# Designing a binder for a fungal NADH dehydrogenase subunit

The target is NADH dehydrogenase [ubiquinone] 1 beta subcomplex subunit 7, from fungi.

Target sequence: MSVPATQATESEMAKARLPIEYRDVCSKMLISLNKCRGETFYLPWKCENERHEYEKCQYDDFKRRAAAKKAQDEE

Starting binder, 75 residues: GNGGPAVLSPEIKAMAKRFIADKVEEEEIETEAEMTQIFIKKVAEEESSDKALVAQYLKEAREIIREVFRELRAQ

This is the structural model for those sequences.
């Protein structure tokens, strides 16, 4: 199975010290978001695009897993 | 208009606290006042038209900075 464009490489995840529970298909988006937050000192009006992209990735992944579960159950 | 809620959620505050602690250690920041000035300069660079939002952010950031230094002194 190919690695989605939204997923970071193992090297990138290790370098970012990403916790294991966040090492998922959306890890590249999370690393980008965390980098933006650090660069902007967690200002609440910054990084809105990065947060949206991460949240969209997580929602899309949730939908994908739900569809796979439904297909499995229909067997 | 409603009165503004806290601008940093508890989850974001926890991440910001970790960010501040890392910055203090990495940059060898010695005092709460020094760290606070860094935040004030950052806010000035990022410009926002919402002065109440900025004031609340700085209040919350200062509280987190105080927690970080309190914990460092307790170690």
């Amino acid at each position: 199975m190919s690695v989605p464009a939204t997923q970071a490489t193992e090297s990138e995840m290790a370098k970012a010290r990403l916790p294991i529970e966040y090492r998922d298909v959306c890890s590249k988006m999370l690393i980008s978001l965390n980098k933006c937050r650090g660069e902007t000192f967690y200002l609440p009006w910054k990084c809105e695009n990065e947060r949206h992209e991460y949240e969209k990735c997580q929602y899309d992944d949730f939908k994908r897993r739900a569809a796979a579960k439904k297909a499995q159950d229909e067997e | 208009g409603n009165g503004g809620p806290a601008v940093l959620s508890p989850e974001i505050k926890a991440m910001a606290k970790r960010f501040i602690a890392d910055k203090v250690e990495e940059e060898e920041i010695e005092t709460e006042a020094e760290m606070t000035q860094i935040f004030i300069k950052k806010v000035a660079e990022e410009e926002s038209s919402d002065k109440a939002l900025v004031a609340q952010y700085l209040k919350e950031a200062r509280e987190i900075i105080r927690e970080v230094f309190r914990e460092l002194r307790a170690q």

Every structure and every outcome described here is computed by a model; none has been measured in a laboratory.

## Phe39 to Tyr with Glu47 to Val

Phe39, on the binder's second helix, lies against the target's Phe41. Glu47, in the loop after that helix, only grazes the target's Trp45. Do Phe39 to Tyr and Glu47 to Val together weaken binding?

Yes, the prediction is that they do. Neither new side chain is placed with confidence, so the contacts cannot say why. One possibility is that tyrosine's added hydroxyl sits poorly beside a greasy phenylalanine. The starting design remains the best design so far.

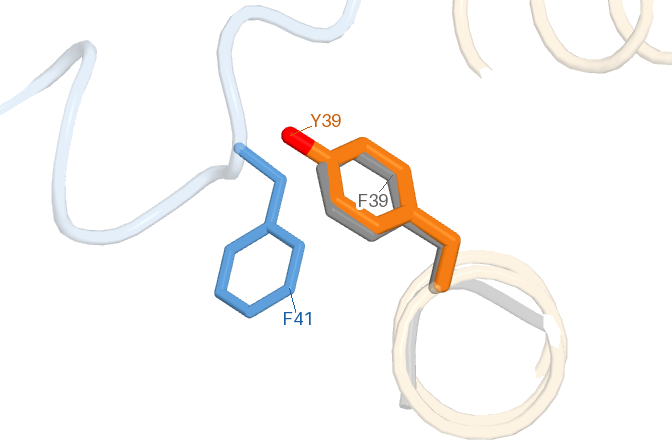
Close-up of Phe39 to Tyr, with the old side chain in gray, the new one in orange and the target's Phe41 in blue. In every panel, a dashed line is a polar contact in that particular model; the text follows the consensus of the predictions, so the two can differ.

## Glu46 to Asn

Glu46, near the end of the binder's second helix, touches the target's Leu43 and forms a salt bridge with its Lys46. Please excuse the basic question, but what does giving up that charge, Glu46 to Asn, do to affinity for the target?

It raises it, by the model's estimate. Asn46 rests on the target's Leu43 and Lys46, and its backbone hydrogen-bonds to Trp45. Elsewhere, the binder's Glu11 gains a hydrogen bond to the target's Tyr22. Perhaps the charge pair is worth little here, though the contacts don't settle it. Asn46 is carried forward.

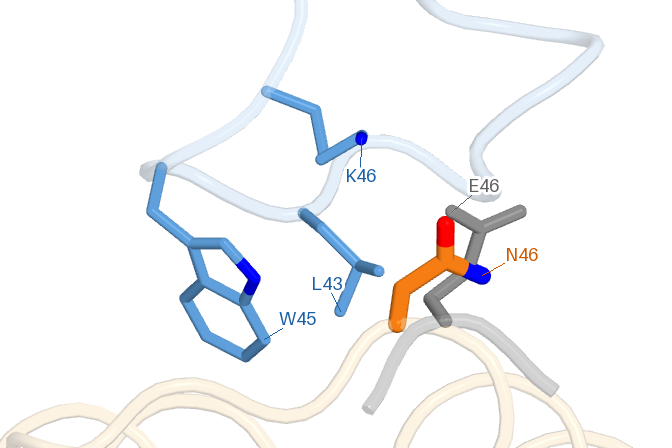
Close-up of Glu46 to Asn, with the target's Leu43, Trp45 and Lys46.

## Phe39 to Tyr with Leu53 to Lys

Phe39 to Tyr returns, now beside Leu53 to Lys. Leu53, on the binder's third helix, lies against the target's Pro44 and Trp45. Would this pair likely compromise the hold of the binder on the target?

Yes, and the predicted loss is large. Again, neither new side chain has a trustworthy position. A charged lysine is probably a poor match for proline and tryptophan, and the fall is steeper than when Tyr39 came with Val47, which hints at a cost from Lys53. The pair is dropped.

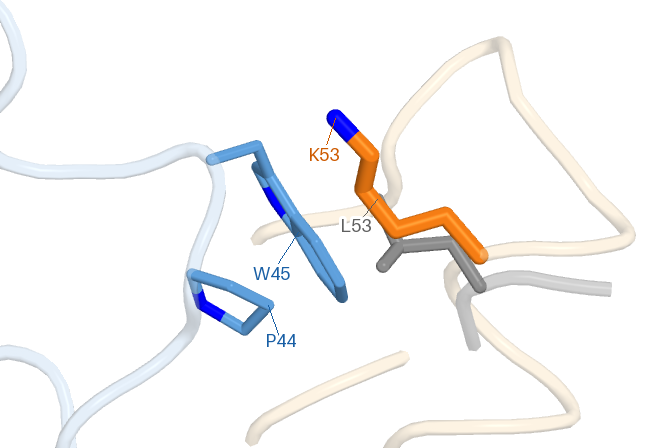
Close-up of Leu53 to Lys, with the target's Pro44 and Trp45.

## Glu11 to Lys with Ala16 to Glu

Both positions are on the binder's first helix. Glu11 hydrogen-bonds to the target's Tyr22, while the small Ala16 sits against its Tyr42. Could Glu11 to Lys and Ala16 to Glu weaken the interaction with the target?

They likely weaken it badly, the model suggests. Lys11 keeps no steady contact with the target. Glu16 still meets Tyr42, but the binder's Lys42 loses its hydrogen bond to the backbone of the target's Glu39. Losing the bond to Tyr22 may be part of the cost; the two replacements are not separated. The best design so far keeps Glu11 and Ala16.

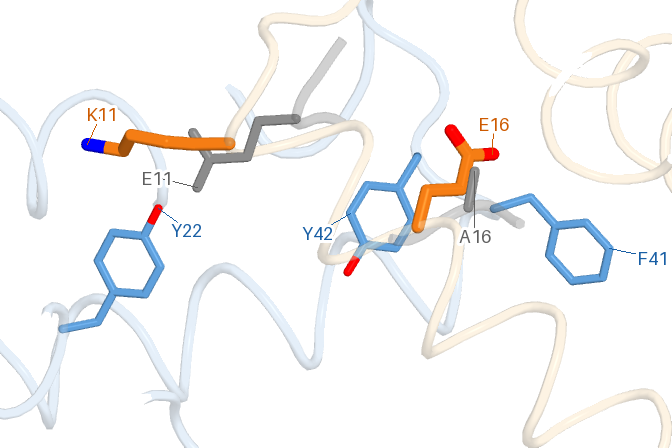
Close-up of Glu11 to Lys and Ala16 to Glu, with the target's Tyr22, Phe41 and Tyr42.

## Asn46 to Met with Leu53 to Ile

Asn46 touches the target's Leu43 and Lys46, with its backbone bonded to Trp45; Leu53 covers Pro44 and Trp45. In which direction do Asn46 to Met and Leu53 to Ile push binding?

Downward, according to the prediction. Met46 keeps Leu43 and Lys46 and adds Thr40, but its backbone bond to Trp45 goes, while the binder's Glu47 forms one. Ile53 holds Trp45 and loses Pro44. That lost contact is a plausible cost, though Met46 could share the blame. Neither replacement is kept.

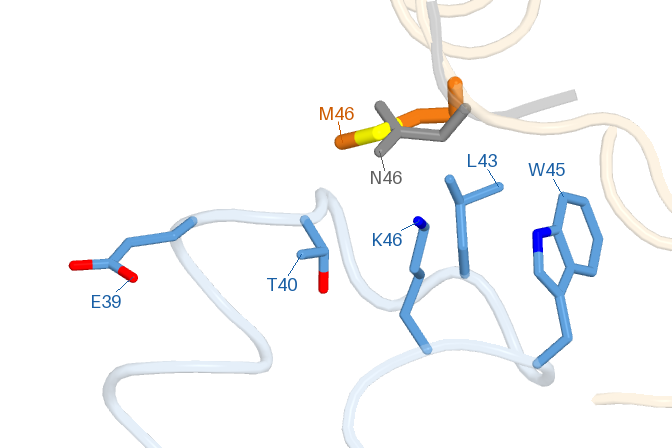
Close-up of Asn46 to Met, with the target's Glu39, Thr40, Leu43, Trp45 and Lys46.

## Val43 to Phe with Tyr57 to Trp

Val43, on the binder's second helix, just reaches the target's Leu43. Tyr57, on the third, lies on Leu43 and Pro44, and its side chain hydrogen-bonds to the backbone of Phe41. Do Val43 to Phe and Tyr57 to Trp weaken binding?

Yes, by a wide margin in the model. Neither new side chain is confidently placed. Tryptophan lacks tyrosine's hydroxyl, so the bond to Phe41 may be forfeited, but Phe43 could also be at fault. Both are set aside.

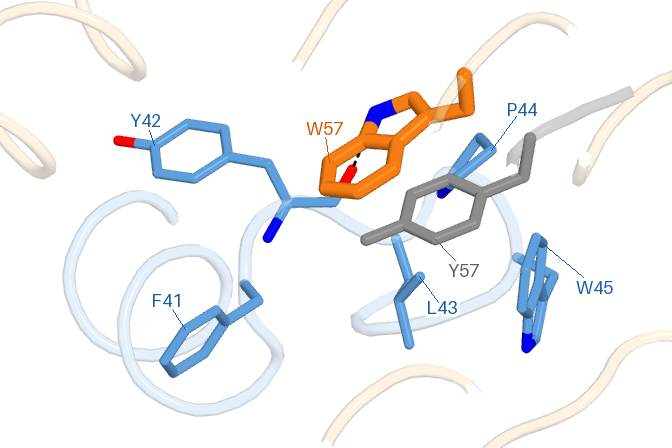
Close-up of Tyr57 to Trp, with the target's Phe41, Tyr42, Leu43, Pro44 and Trp45.

## Tyr57 to Arg

Now Tyr57 changes alone, with the same contacts at stake: Leu43, Pro44 and the backbone of Phe41. What does Tyr57 to Arg do to affinity for the target?

It reduces it greatly, in the prediction. Arg57 has no reliable position, but this time only one residue differs, so the loss belongs to position 57. Arginine brings a charge and no aromatic ring, which probably suits this greasy spot poorly. Tyr57 stays.

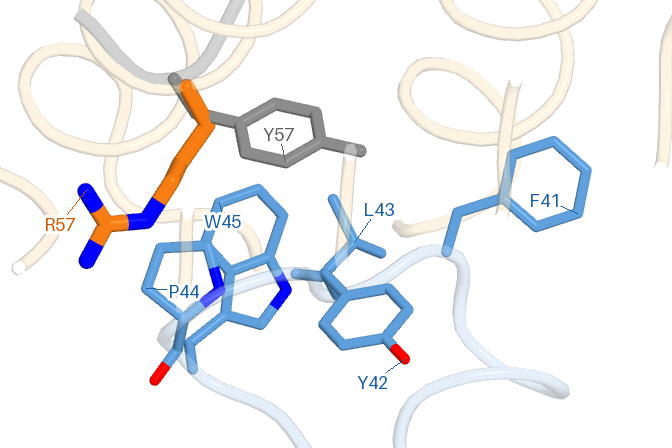
Close-up of Tyr57 to Arg, the variant laid onto the earlier design's pose, with the target's Phe41, Tyr42, Leu43, Pro44 and Trp45.

## Ala16 to Phe with Asn46 to Ile

Ala16 sits on the target's Tyr42, and Asn46 on its Leu43 and Lys46. Would Ala16 to Phe and Asn46 to Ile likely compromise the hold of the binder on the target?

Yes, the model expects a weaker hold. Phe16 still meets Tyr42, and the binder's Asp22 even gains a salt bridge to the target's Arg17. But Ile46 touches only Leu43, and the binder's Ser48 drops its contact with Trp45. Losing Lys46 may matter, though Phe16 is not cleared. The best design so far is unchanged.

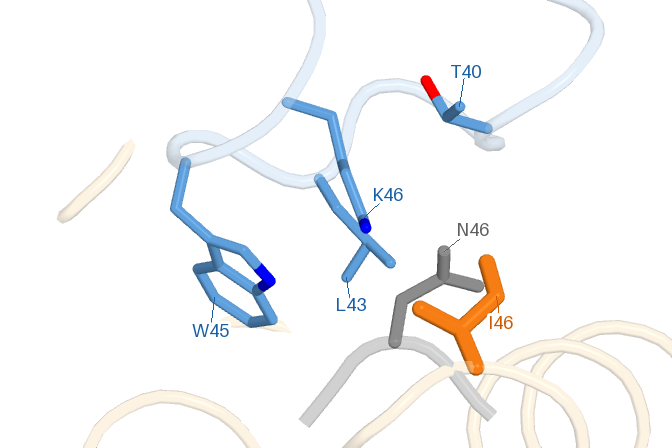
Close-up of Asn46 to Ile, with the target's Thr40, Leu43, Trp45 and Lys46.

## Val7 to Met with Lys42 to Val

Val7, in the loop before the binder's first helix, touches the target's Pro44. Lys42, on the second helix, lies along Phe41 while its side chain hydrogen-bonds to the backbone of Glu39. Could Val7 to Met and Lys42 to Val weaken the interaction?

It likely does weaken, as modelled. Val42 keeps Phe41 and adds Leu43, and the binder's Glu11 and Ile12 now touch the target's Tyr22 and Arg37. Met7, however, has no steady contact. The loss of Pro44 is a possible reason, but the pair cannot be untangled. Val7 and Lys42 remain.

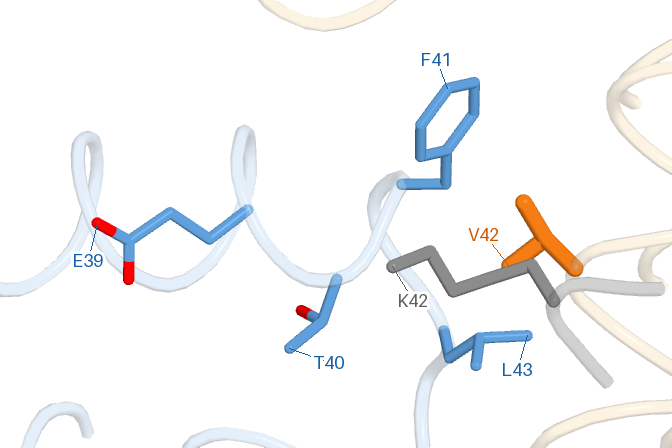
Close-up of Lys42 to Val, with the target's Glu39, Thr40, Phe41 and Leu43.

## Glu11 to Asp with Asn46 to Asp

Glu11 hydrogen-bonds to the target's Tyr22; Asn46 rests on Leu43 and Lys46, its backbone bonded to Trp45. In which direction do Glu11 to Asp and Asn46 to Asp push binding?

Downward again, in the computed ranking. Asp11, one carbon shorter than glutamate, scarcely reaches Tyr22. Asp46 keeps the backbone bond but not the contacts with Leu43 and Lys46. Lost contact at both places plausibly explains the result, without saying which matters more. Glu11 and Asn46 stay.

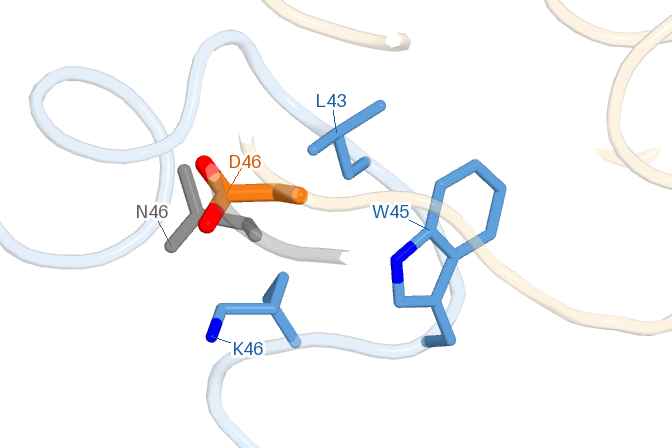
Close-up of Asn46 to Asp, with the target's Leu43, Trp45 and Lys46.

## Met15 to Trp with Ala16 to Met

Met15 and Ala16 are neighbors on the binder's first helix, and both touch the target's Tyr42. Do Met15 to Trp and Ala16 to Met weaken binding?

No, they are predicted to strengthen it, and by a large step. Trp15 meets Pro19, Tyr22, Leu30, Asn34 and Tyr42 of the target, while Met16 stays on Tyr42. The binder's Ile12 now touches Arg37, and its Arg18 side chain bonds to the backbones of Ala16 and Arg17. Trp15's broad aromatic surface is the likeliest source, though Met16 may contribute. Both are carried forward.

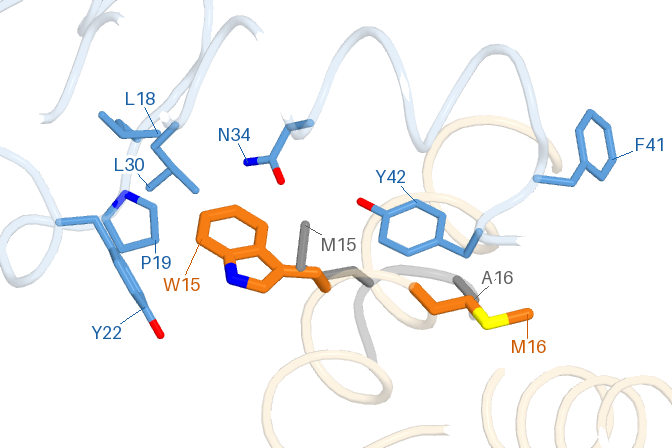
Close-up of Met15 to Trp and Ala16 to Met, with the target's Leu18, Pro19, Tyr22, Leu30, Asn34, Phe41 and Tyr42.

## Phe19 to His

Phe19, further along the binder's first helix, lies against the target's Gly38, Phe41 and Tyr42. What does Phe19 to His do to affinity for the target?

It reduces it, the model says. His19 still touches Gly38 and Tyr42 but no longer Phe41. A more polar ring is probably less at home against phenylalanine. Phe19 is retained.

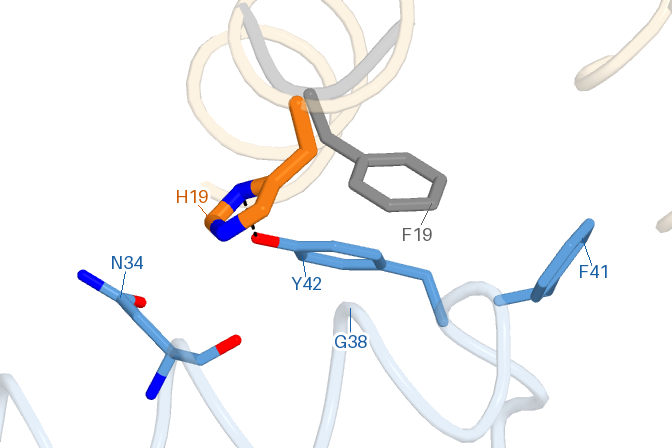
Close-up of Phe19 to His, with the target's Asn34, Gly38, Phe41 and Tyr42.

## Ser49 to Lys

Ser49, in the loop between the binder's second and third helices, has no steady contact with the target. Would Ser49 to Lys likely compromise the hold of the binder?

Unlikely; the predicted hold stays about the same. Lys49 makes no steady contact either, so there is probably little here to gain or lose. Ser49 stays in the best design so far.

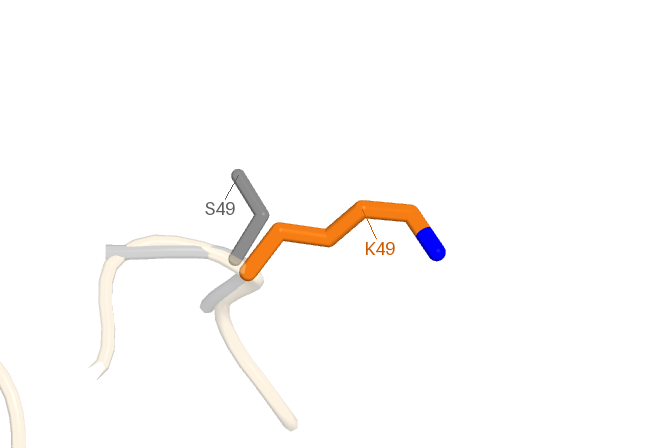
Close-up of Ser49 to Lys, where no target residue is close enough to be drawn.

## Ile12 to Val with Arg18 to Tyr

On the binder's first helix, Ile12 touches the target's Arg37 and Tyr42. Arg18 lies close to the target's Arg17, a like charge, yet its side chain hydrogen-bonds to the backbones of Ala16 and Arg17. Could Ile12 to Val and Arg18 to Tyr weaken the interaction?

Very likely, with a large predicted loss. Val12 keeps only Tyr42, and Tyr18 hardly meets Arg17. New contacts from the binder's Trp15 to Leu18 and Tyr57 to Tyr42 do not make up for it. The missing hydrogen bonds may be the main cost, but the shorter Val12 is a suspect too. Ile12 and Arg18 stay.

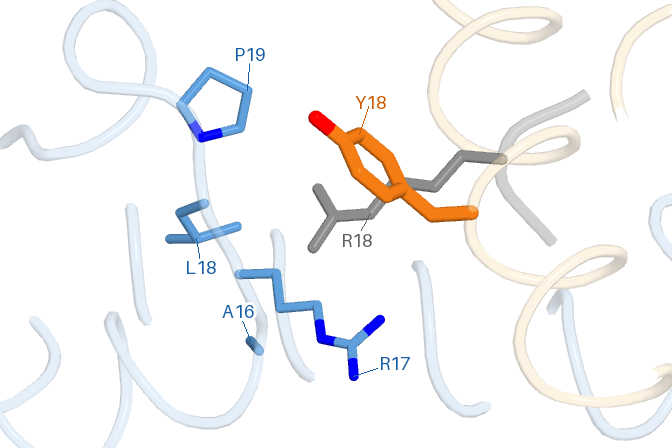
Close-up of Arg18 to Tyr, with the target's Ala16, Arg17, Leu18 and Pro19.

## Trp15 to Tyr with Asn46 to Thr

Trp15 spans the target's Pro19, Tyr22, Leu30, Asn34 and Tyr42; Asn46 holds Leu43 and Lys46, with its backbone bond to Trp45. In which direction do Trp15 to Tyr and Asn46 to Thr push binding?

Sharply downward, by prediction. Tyr15 keeps every partner except Leu30, while Thr46 keeps only Leu43. Smaller side chains at both places probably cover less of the target, and the shares cannot be divided. Trp15 and Asn46 remain.

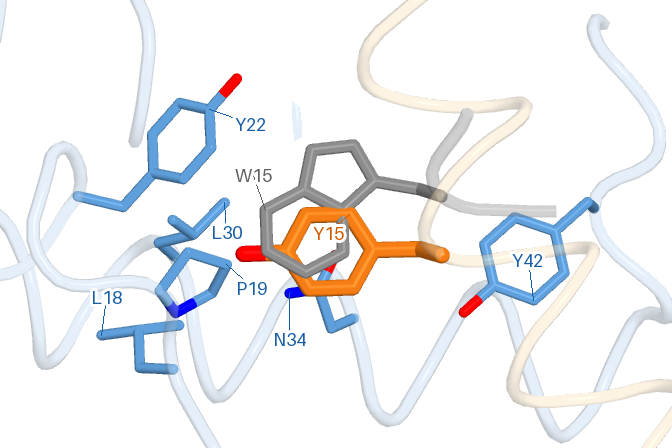
Close-up of Trp15 to Tyr, with the target's Leu18, Pro19, Tyr22, Leu30, Asn34 and Tyr42.

## Lys42 to Leu with Asn46 to Tyr

Lys42 touches the target's Thr40 and Phe41 and bonds to the backbone of Glu39. Asn46, one helical turn on, touches Leu43 and Lys46 and bonds through its backbone to Trp45. Do Lys42 to Leu and Asn46 to Tyr weaken binding?

No, the model has them strengthening it. Both hydrogen bonds go, yet Leu42 stays on Phe41, Tyr46 stays on Leu43 and Lys46, and the binder's Tyr57 adds Tyr42. Uncharged leucine probably suits Phe41 better than lysine does, though Tyr46 may deserve the credit. Both replacements are carried forward.

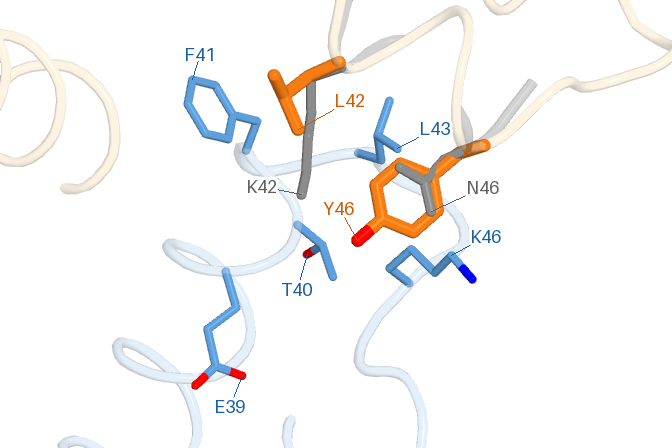
Close-up of Lys42 to Leu and Asn46 to Tyr, with the target's Glu39, Thr40, Phe41, Leu43 and Lys46.

## Gly4 to Glu with Leu42 to Lys

Gly4, in the binder's leading loop, has no steady contact with the target; Leu42 lies on Phe41. What do Gly4 to Glu and Leu42 to Lys do to affinity for the target?

They reduce it, in the prediction. Lys42 recovers its bond to the backbone of Glu39 and keeps Phe41, and the binder's Tyr46 gains Thr40. Glu4 still finds no steady partner. The extra contacts don't explain the drop, but it fits the idea that leucine is preferred at 42. Neither replacement is kept.

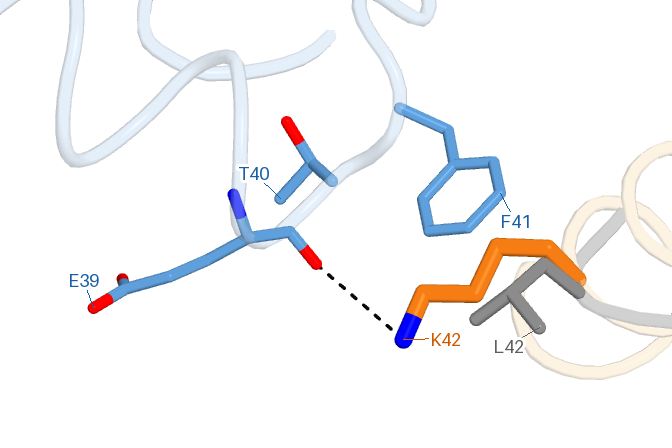
Close-up of Leu42 to Lys, with the target's Glu39, Thr40 and Phe41.

## The best design overall

The best design carries Trp15, Met16, Leu42 and Tyr46, and is predicted to bind far better than the starting design. Whether it binds in reality is unknown.

Final binder: GNGGPAVLSPEIKAWMKRFIADKVEEEEIETEAEMTQIFIKLVAEYESSDKALVAQYLKEAREIIREVFRELRAQ

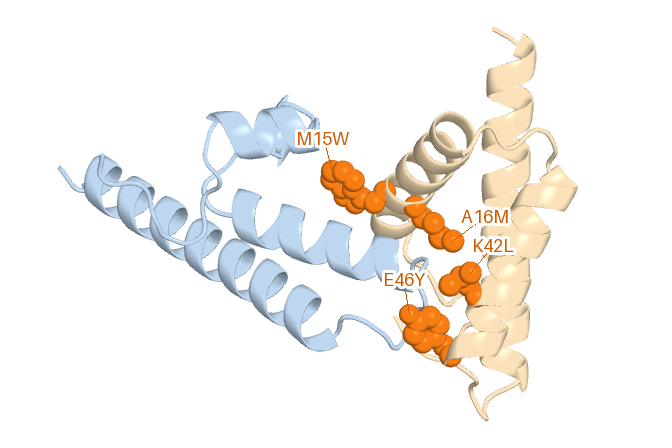
The whole final complex, with the target in pale blue, the binder in pale orange and the side chains that differ from the start as orange spheres.

## What this target wants from a binder

The predictions favor a binder that covers a largely greasy, aromatic surface. On the first helix, they favor a large aromatic at 15, where tryptophan reaches from Pro19 to Tyr42 of the target, and phenylalanine at 19. Arginine at 18 and isoleucine at 12 also look worth keeping, though they were only changed together.

On the third helix, Tyr57 is the clearest case: arginine alone costs a great deal, and tryptophan fares no better in company. Leucine at 53 looks best for Pro44 and Trp45, with the same caution about paired changes.

On the second helix, the predictions lean toward leucine at 42 and phenylalanine at 39, both facing the target's Phe41. Position 46 favors a side chain that holds both Leu43 and Lys46. Asparagine improves on glutamate there, and tyrosine does well alongside Leu42, while isoleucine, threonine and aspartate lose contacts and sit in weaker designs.

What to avoid, then, is charge at 53 or 57, and shrinking the side chain at 15. Hydrogen bonds are no guarantee: Lys42 regains one in a weaker design. Position 49, away from the target, seems free to vary.